Nanobody swaps against a Roseobacteraceae DUF3489 domain-containing protein

Target sequence, possibly one domain of the full protein: MTEQQSQPLKTDHAKPRPSKLAGRTKSGELCKLLSRRSGATVAQLQSKLDWQPHTIRAAISRLRKAGVTIDLDRSGRSPRYRIVSHGADQ

Starting nanobody: QVQLVESGGGLVQAGGSLRLSCAASGIAFLIYPFAWYRQDPGKQRALVARIAPNGRTTYDDSVKGRFTISRDNAKNTVHLQMNSLKPEDTAVYYCNAVDVLDNSEYWGQGTQVTVSS

Structure prediction before any mutation:
Amino acid sequence: MTEQQSQPLKTDHAKPRPSKLAGRTKSGELCKLLSRRSGATVAQLQSKLDWQPHTIRAAISRLRKAGVTIDLDRSGRSPRYRIVSHGADQ
Amino acid sequence: QVQLVESGGGLVQAGGSLRLSCAASGIAFLIYPFAWYRQDPGKQRALVARIAPNGRTTYDDSVKGRFTISRDNAKNTVHLQMNSLKPEDTAVYYCNAVDVLDNSEYWGQGTQVTVSS
Repeated sequence: MTEQQSQPLKTDHAKPRPSKLAGRTKSGELCKLLSRRSGATVAQLQSKLDWQPHTIRAAISRLRKAGVTIDLDRSGRSPRYRIVSHGADQ
Repeated sequence: QVQLVESGGGLVQAGGSLRLSCAASGIAFLIYPFAWYRQDPGKQRALVARIAPNGRTTYDDSVKGRFTISRDNAKNTVHLQMNSLKPEDTAVYYCNAVDVLDNSEYWGQGTQVTVSS
């Protein structure tokens, strides 16, 4: 045990950065949910990721800006987001 | 655990071709932009090509028209087709992926490309 306990003695009050680690873990979960054939509603994403709706919409916006094609299907009772895998002709 | 594993490097004569591959695992491949970088001895890594999740590409001017970056979303692989190779293309080539939600970067181990005259 190579000093895990003694390093907090610096008392910098920095906690682990759970949101950044969770964001990396949550990025994979977000992609998985959006890759389903049915996609996901904001409510489903909120429930699975434990994010607020505005955080979910911001993440989707960042993915779109990075070049991820995400459709919004409004045909059902609630809008559903879905990642579209496409060929180079797009 | 994210892993990027490059392959396809080797020794080739000038004017020849090589195809590099980058196998990605442990990431949500579909949402990651990827890039190839290269590093000459004693220098910093330099961008060669980028590919966005939707397939849009950009290239360093020194390789335009000779190199083609591509991605296969079904196989979770990225490729660099290198044609009309020159001795100045000799370098270690690295695969790079970026998580656009938190800006984390991931790198492979590199694969040596040597172009002899």

The site combined the target's helical residues Ser27, Cys31, Ala59, Arg62, Leu63 and Ala66 with its loop residues Gly67, Val68 and His86. All structures and binding effects here were computed, not measured. Numbering is sequential along each chain rather than by an antibody scheme, and residues are the binder's unless marked as the target's.

At the start, Ala28 and Ile31 of CDR1 lay against target Cys31, with Ile31 also reaching target Leu63 and Val68. In CDR2, Pro53 covered target Gly67 and Val68, while Asn54 met target His86 and made a backbone-to-backbone hydrogen bond with target Gly67. In CDR3, Asp99 hydrogen-bonded to target Ser27, and Val100 rested on target Ala66. Leu101 sat among target Ser27, Ala59, Arg62 and Leu63, with a backbone hydrogen bond to that arginine.

Round 1 swapped Leu30 to Asp, Gly55 to Tyr and Asp102 to Gln, and the predicted effect on binding was negative. Position 30 lost its light contact with target Cys31, Ser35 and Val68. Tyr55 met target His86, and position 102 moved from grazing target Lys20 and Arg24 to grazing target Thr25 through Ser27. The binder shifted and Leu101 lost its backbone hydrogen bond, a possible cost that could not be traced to one swap.

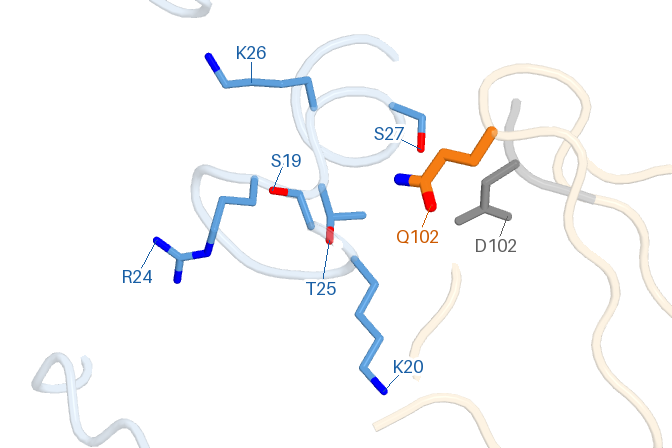
Asp102 to Gln, with the old side chain gray, the new one orange, and target residues including Lys20, Arg24 and Ser27 blue. These views use one predicted model apiece and draw its polar contacts as dashes; the text goes by what most predictions agree on, which may be fewer bonds.

Round 2 evaluated Asp99 to Glu, Asn103 to Gly and Ser104 to Ala, and the computed call was unfavorable. Glu99 only brushed target Ser27, where Asp had hydrogen-bonded, so the longer acid may have fitted poorly. Positions 103 and 104 had no stable contact before or after.

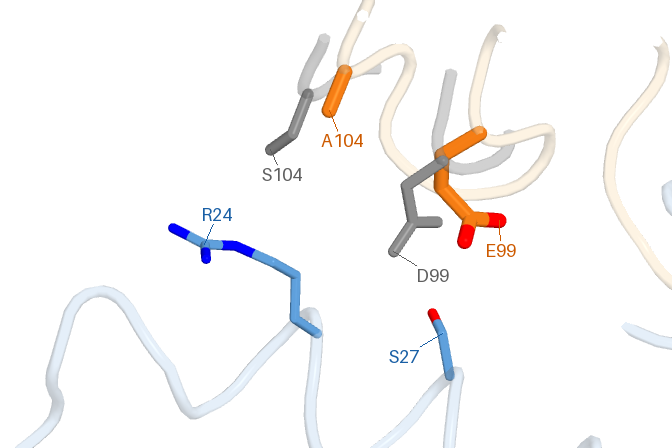
Asp99 to Glu and Ser104 to Ala, with target Arg24 and Ser27.

In round 3, introducing Ala28 to Pro, Gly55 to Ser and Val98 to Ile was predicted to raise binding. Pro28 kept target Cys31 and added target Ser27 and Gly28, where a compact ring could plausibly lie close to the helix. Ser55 gained a hydrogen bond to the backbone of target Ala88, while position 98 stayed off the interface. The credit could not be divided, and all three entered the working design.

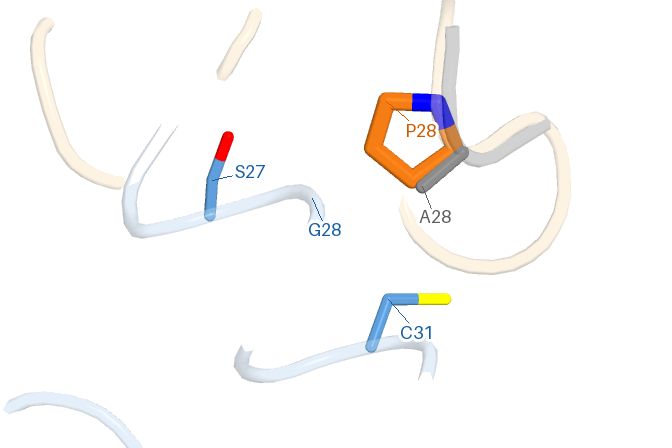
Ala28 to Pro, with target Ser27, Gly28 and Cys31 and the old binder laid onto the new pose.

In round 4, Pro53 to Phe greatly weakened predicted binding. Proline had fitted against target Ala66, Gly67 and Val68, and the variant could not be placed reliably. This turn probably suited a small, rigid ring better than a bulky aromatic one.

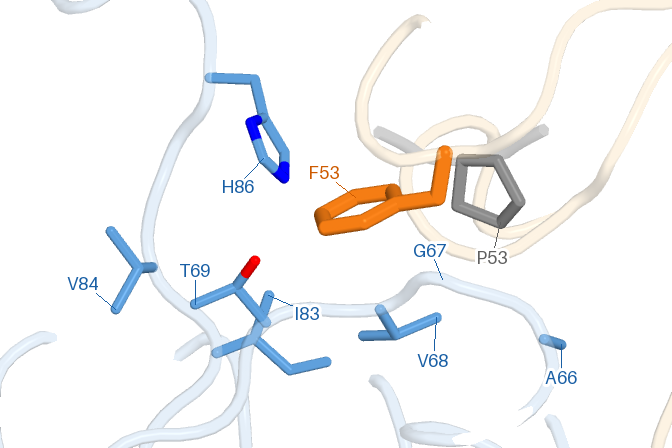
Pro53 to Phe, with target Ala66, Gly67 and Val68.

In round 5, the modelled effect of Glu105 to Gln was neutral. Neither side chain held a target contact, so this CDR3 charge seemed to matter little. Glu105 stayed.

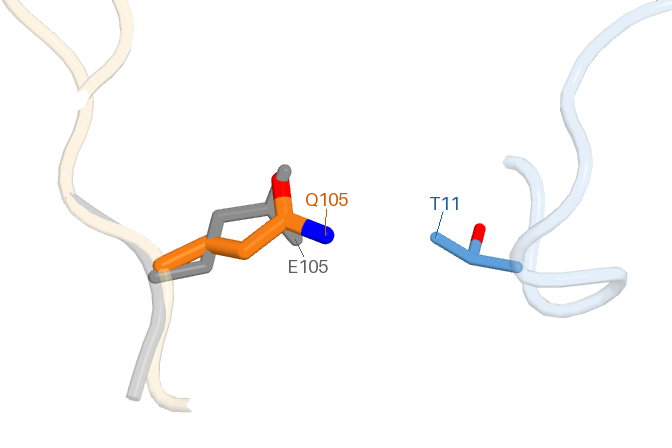
Glu105 to Gln, with target Thr11 and the old binder laid onto the new pose.

Round 6 evaluated Asn54 to Gln, Asp99 to Thr and Leu101 to Gln, and the prediction was strongly unfavorable. The original residues had hydrogen-bonded to target Gly67, Ser27 and Arg62, respectively, and no dependable arrangement emerged without them. A polar amide may have been ill suited to Leu101's nonpolar patch at target Ala59 and Leu63, though that swap was not isolated.

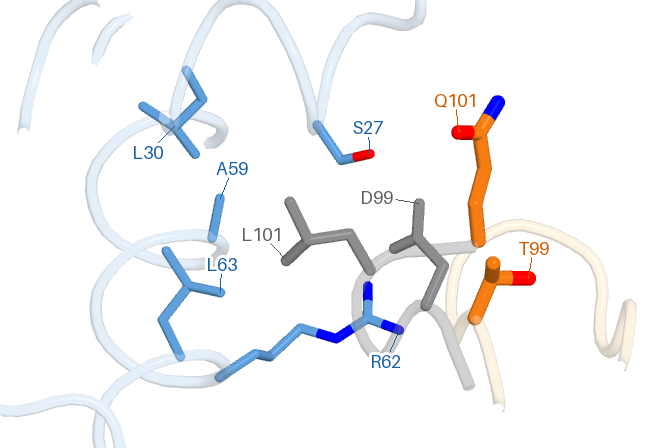
Leu101 to Gln and Asp99 to Thr laid onto the earlier pose, with target Ser27, Ala59, Arg62 and Leu63.

In round 7, introducing Asp102 to Ile, Ser104 to Gly and Glu105 to Leu was expected to leave binding about the same. Of these CDR3 residues, only Leu105 reached the target, skimming its Leu9 and Thr11. Asn54 gained a hydrogen bond to the backbone of target Gly67 while Pro53 left target Ala66, perhaps an even trade. The swaps were not kept.

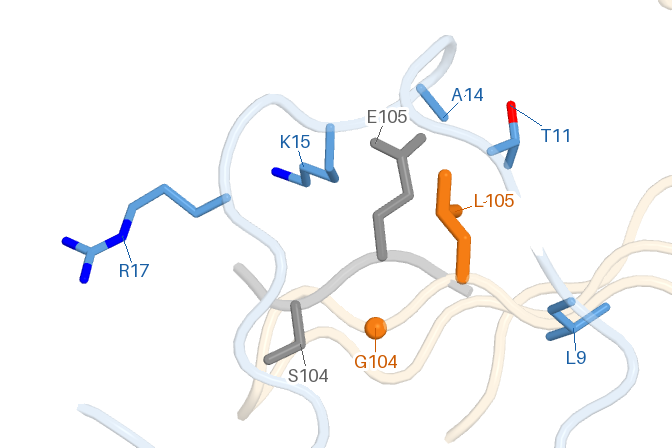
Glu105 to Leu and Ser104 to Gly, with target Leu9 and Thr11.

In round 8, Leu30 to Trp sharply weakened computed binding. Leucine had grazed target Cys31, Ser35, Val68 and Ser85, whereas tryptophan settled on target Ile83. Leu101 gained target Lys26, but Pro28 lost target Cys31, and both Ile31 and Leu101 lost target Leu63. Accommodating the large ring apparently cost the central hydrophobic packing.

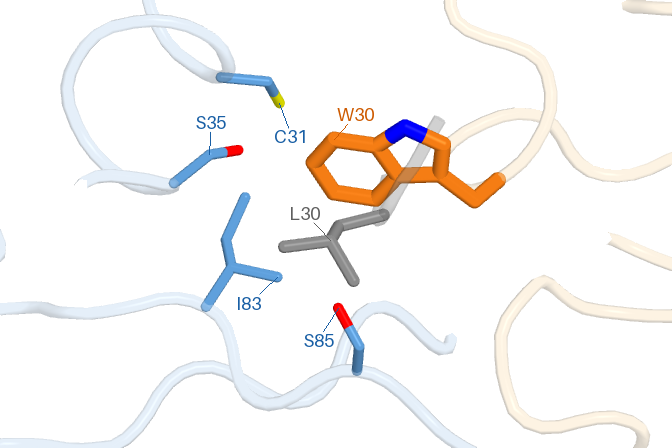
Leu30 to Trp, with target Cys31, Ser35, Ile83 and Ser85.

In round 9, the predicted effect of Ser104 to Asp was negative. Serine had no stable partner, while aspartate formed a salt bridge with target Lys20 as the binder shifted. That seemingly useful contact did not explain the result.

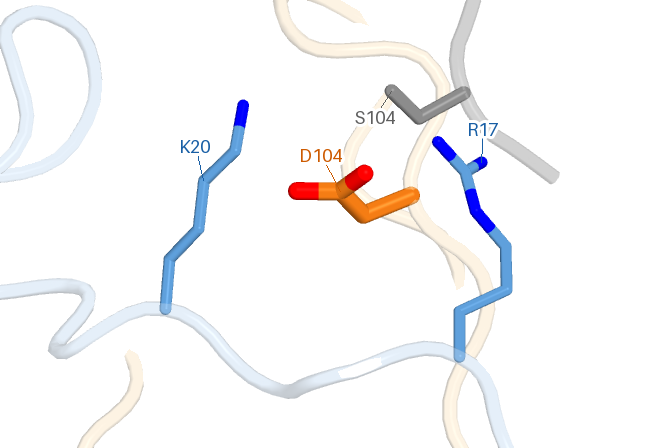
Ser104 to Asp, with target Arg17 and Lys20.

Round 10 evaluated Leu30 to His, and the computed call was unfavorable. Histidine pressed on target Cys31 in place of leucine's lighter, broader contact. A polar ring may have suited this partly nonpolar edge less well.

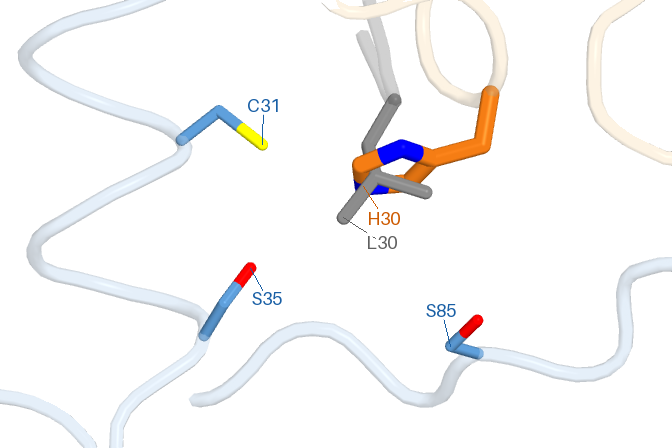
Leu30 to His, with target Cys31, Ser35 and Ser85.

In round 11, introducing Pro28 to Leu was predicted to lower binding substantially. Leucine kept target Cys31 but traded target Ser27 and Gly28 for target Lys32, and Ile31 came off target Leu63. The longer side chain probably displaced CDR1 from its close fit on the helix.

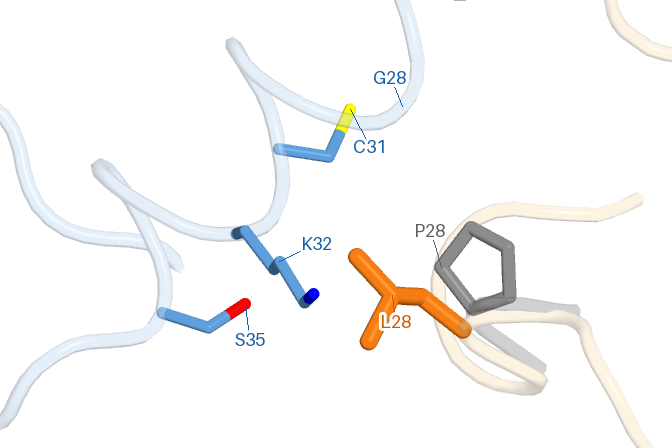
Pro28 to Leu, with target Gly28, Cys31 and Lys32 and the old binder laid onto the new pose.

In round 12, Ile31 to Thr, Ser55 to Phe and Ser104 to Gly weakened modelled binding. Thr31 lost the contact Ile31 had by then made with target Ser27, and offered less nonpolar surface to target Cys31, Leu63 and Val68. Phe55 spread over target His86 and Ala88 through Gln90 but gave up serine's hydrogen bond, and Gly104 found no partner. Pro28 also lost target Gly28 and Pro53 lost target Ala66, so gains on the target's tail seemed not to repay losses nearer the center.

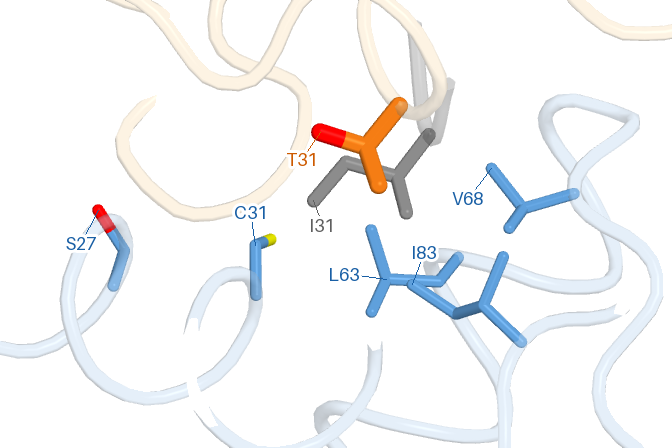
Ile31 to Thr, with target Ser27, Cys31, Leu63 and Val68.

Round 13 swapped Leu30 to Met, Ile31 to Tyr and Ser55 to Ala, and the predicted effect was strongly negative. Met30 held no contact, and Tyr31 kept target Cys31 and Val68 but lost target Ser27 and Leu63. Ala55, lacking the hydroxyl, merely brushed target Gln90. Tyrosine may have been too bulky, but any of the three could have contributed.

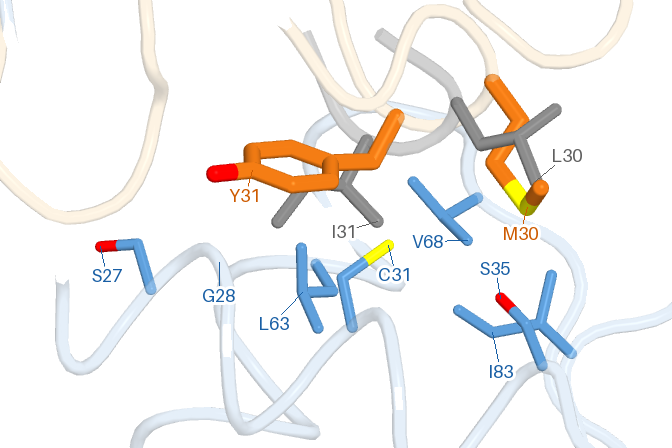
Ile31 to Tyr and Leu30 to Met, with target Cys31, Leu63 and Val68.

Round 14 evaluated Ile31 to Leu, Pro53 to Thr and Asp99 to Arg, and the computed call was very unfavorable. The swaps altered a contact residue in every CDR, facing target Leu63, Gly67 and Ser27, respectively. The complex was too uncertain to show which mattered most.

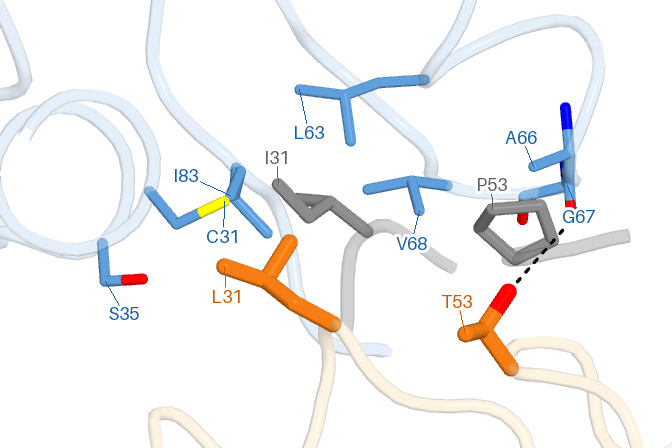
Ile31 to Leu and Pro53 to Thr, with target Cys31, Leu63, Gly67 and Val68.

In round 15, introducing Tyr32 to Phe, Asp99 to Trp and Ser104 to Asp was expected to lower binding greatly. Trp99 still hydrogen-bonded to target Ser27, now joined by Asp102, and also leaned on target Cys31. Phe32 and Asp104 only skimmed target Ala22 and Lys20, respectively. Pro28 lost target Gly28 and Cys31, and Ile31 lost target Leu63, suggesting that CDR1 had been crowded aside.

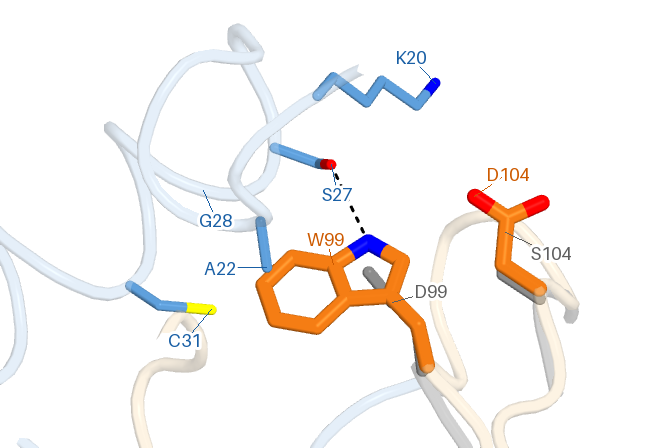
Asp99 to Trp and Ser104 to Asp, with target Lys20, Ser27 and Cys31 and the old binder laid onto the new pose.

In round 16, Asp102 to Thr improved predicted binding and joined the working design. Neither residue held a stable contact from this CDR3 position, and Pro53 slipped off target Ala66. The contacts left the gain unexplained.

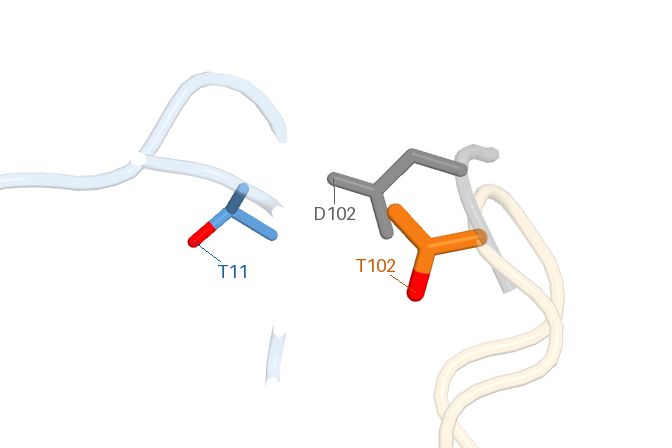
Asp102 to Thr, with target Thr11.

Round 17 swapped Ala52 to Thr, Val100 to Ile and Tyr106 to Asp, and the modelled effect was negative. Ile100 added target Arg62 to its contact with target Ala66, position 52 still only grazed that alanine, and position 106 stayed clear. Nothing in these contacts accounted for the decline.

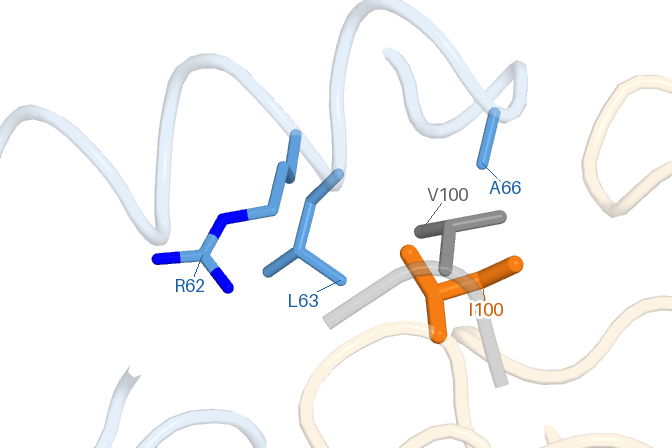
Val100 to Ile, with target Arg62, Leu63 and Ala66.

Round 18 evaluated Ile31 to Leu, Ser104 to Gly and Tyr106 to Ile, and the computed call was neutral. Leu31 held target Cys31 and Leu63 but released target Ser27 and Val68, while positions 104 and 106 remained unengaged. Asp99 lost its hydrogen bond, possibly offset at target Arg62 by new Val100 packing and a restored Leu101 backbone hydrogen bond. The working design was unchanged.

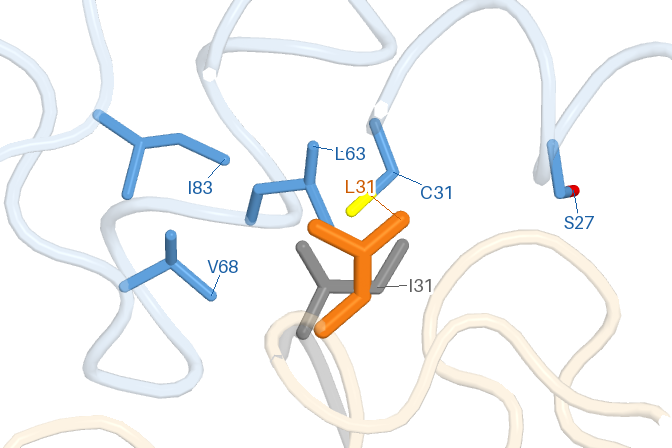
Ile31 to Leu, with target Ser27, Cys31, Leu63 and Val68 and the old binder laid onto the new pose.

In round 19, introducing Tyr32 to Val, Ala52 to Leu and Ser104 to Ala was predicted to raise binding, and all three were kept. Where Ala52 had brushed target Ala66, Leu52 lay against target Gly67, whose lack of a side chain leaves the backbone open to packing. Positions 32 and 104 still had no lasting contact. Leu101 regained its backbone hydrogen bond to target Arg62, while Ile31 left target Ser27. The added packing and recovered bond may both have helped, but no swap was isolated.

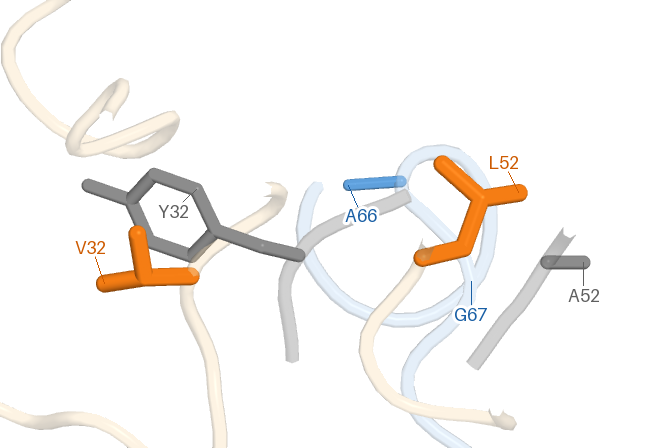
Ala52 to Leu and Tyr32 to Val, with target Ala66 and Gly67.

That working design was the best overall: QVQLVESGGGLVQAGGSLRLSCAASGIPFLIVPFAWYRQDPGKQRALVARILPNSRTTYDDSVKGRFTISRDNAKNTVHLQMNSLKPEDTAVYYCNAIDVLTNAEYWGQGTQVTVSS

It carried Ala28 to Pro, Tyr32 to Val, Ala52 to Leu, Gly55 to Ser, Val98 to Ile, Asp102 to Thr and Ser104 to Ala. Its predicted binding was far better than the start's, and its interface was modelled with confidence, although Ser55's earlier hydrogen bond no longer featured.

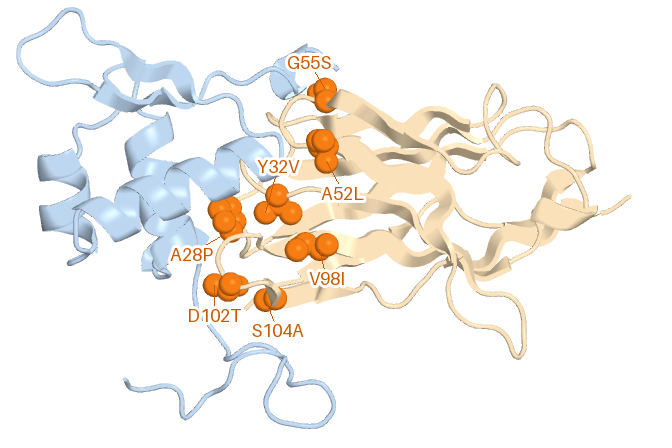
The whole final complex, with the target pale blue, the binder pale orange and side chains that differ from the start as orange spheres.

The predictions favored compact, nonpolar side chains on the target's helices: Pro28 on target Ser27, Gly28 and Cys31, Ile31 on target Cys31 and Leu63, Val100 on target Ala66, and Leu101 on target Ala59 and Leu63. Leucine was tolerated at position 31 in one combination. The target's Gly67 and Val68 loop was best served by Leu52, a small, rigid Pro53 and a hydrogen-bonding Asn54. The CDR3 backbone bonded to target Arg62, and Asp99 to target Ser27. Every variant replacing Asp99 fared worse, though each carried other swaps and the bond itself was once lost without net cost.

The predictions disfavored added bulk at positions 28 and 53 and every variant that replaced Leu30. New contacts at the rim, even a salt bridge, did not ensure a gain. The clearest thing to avoid was pulling Ile31 off target Leu63, which came with a large predicted loss each time.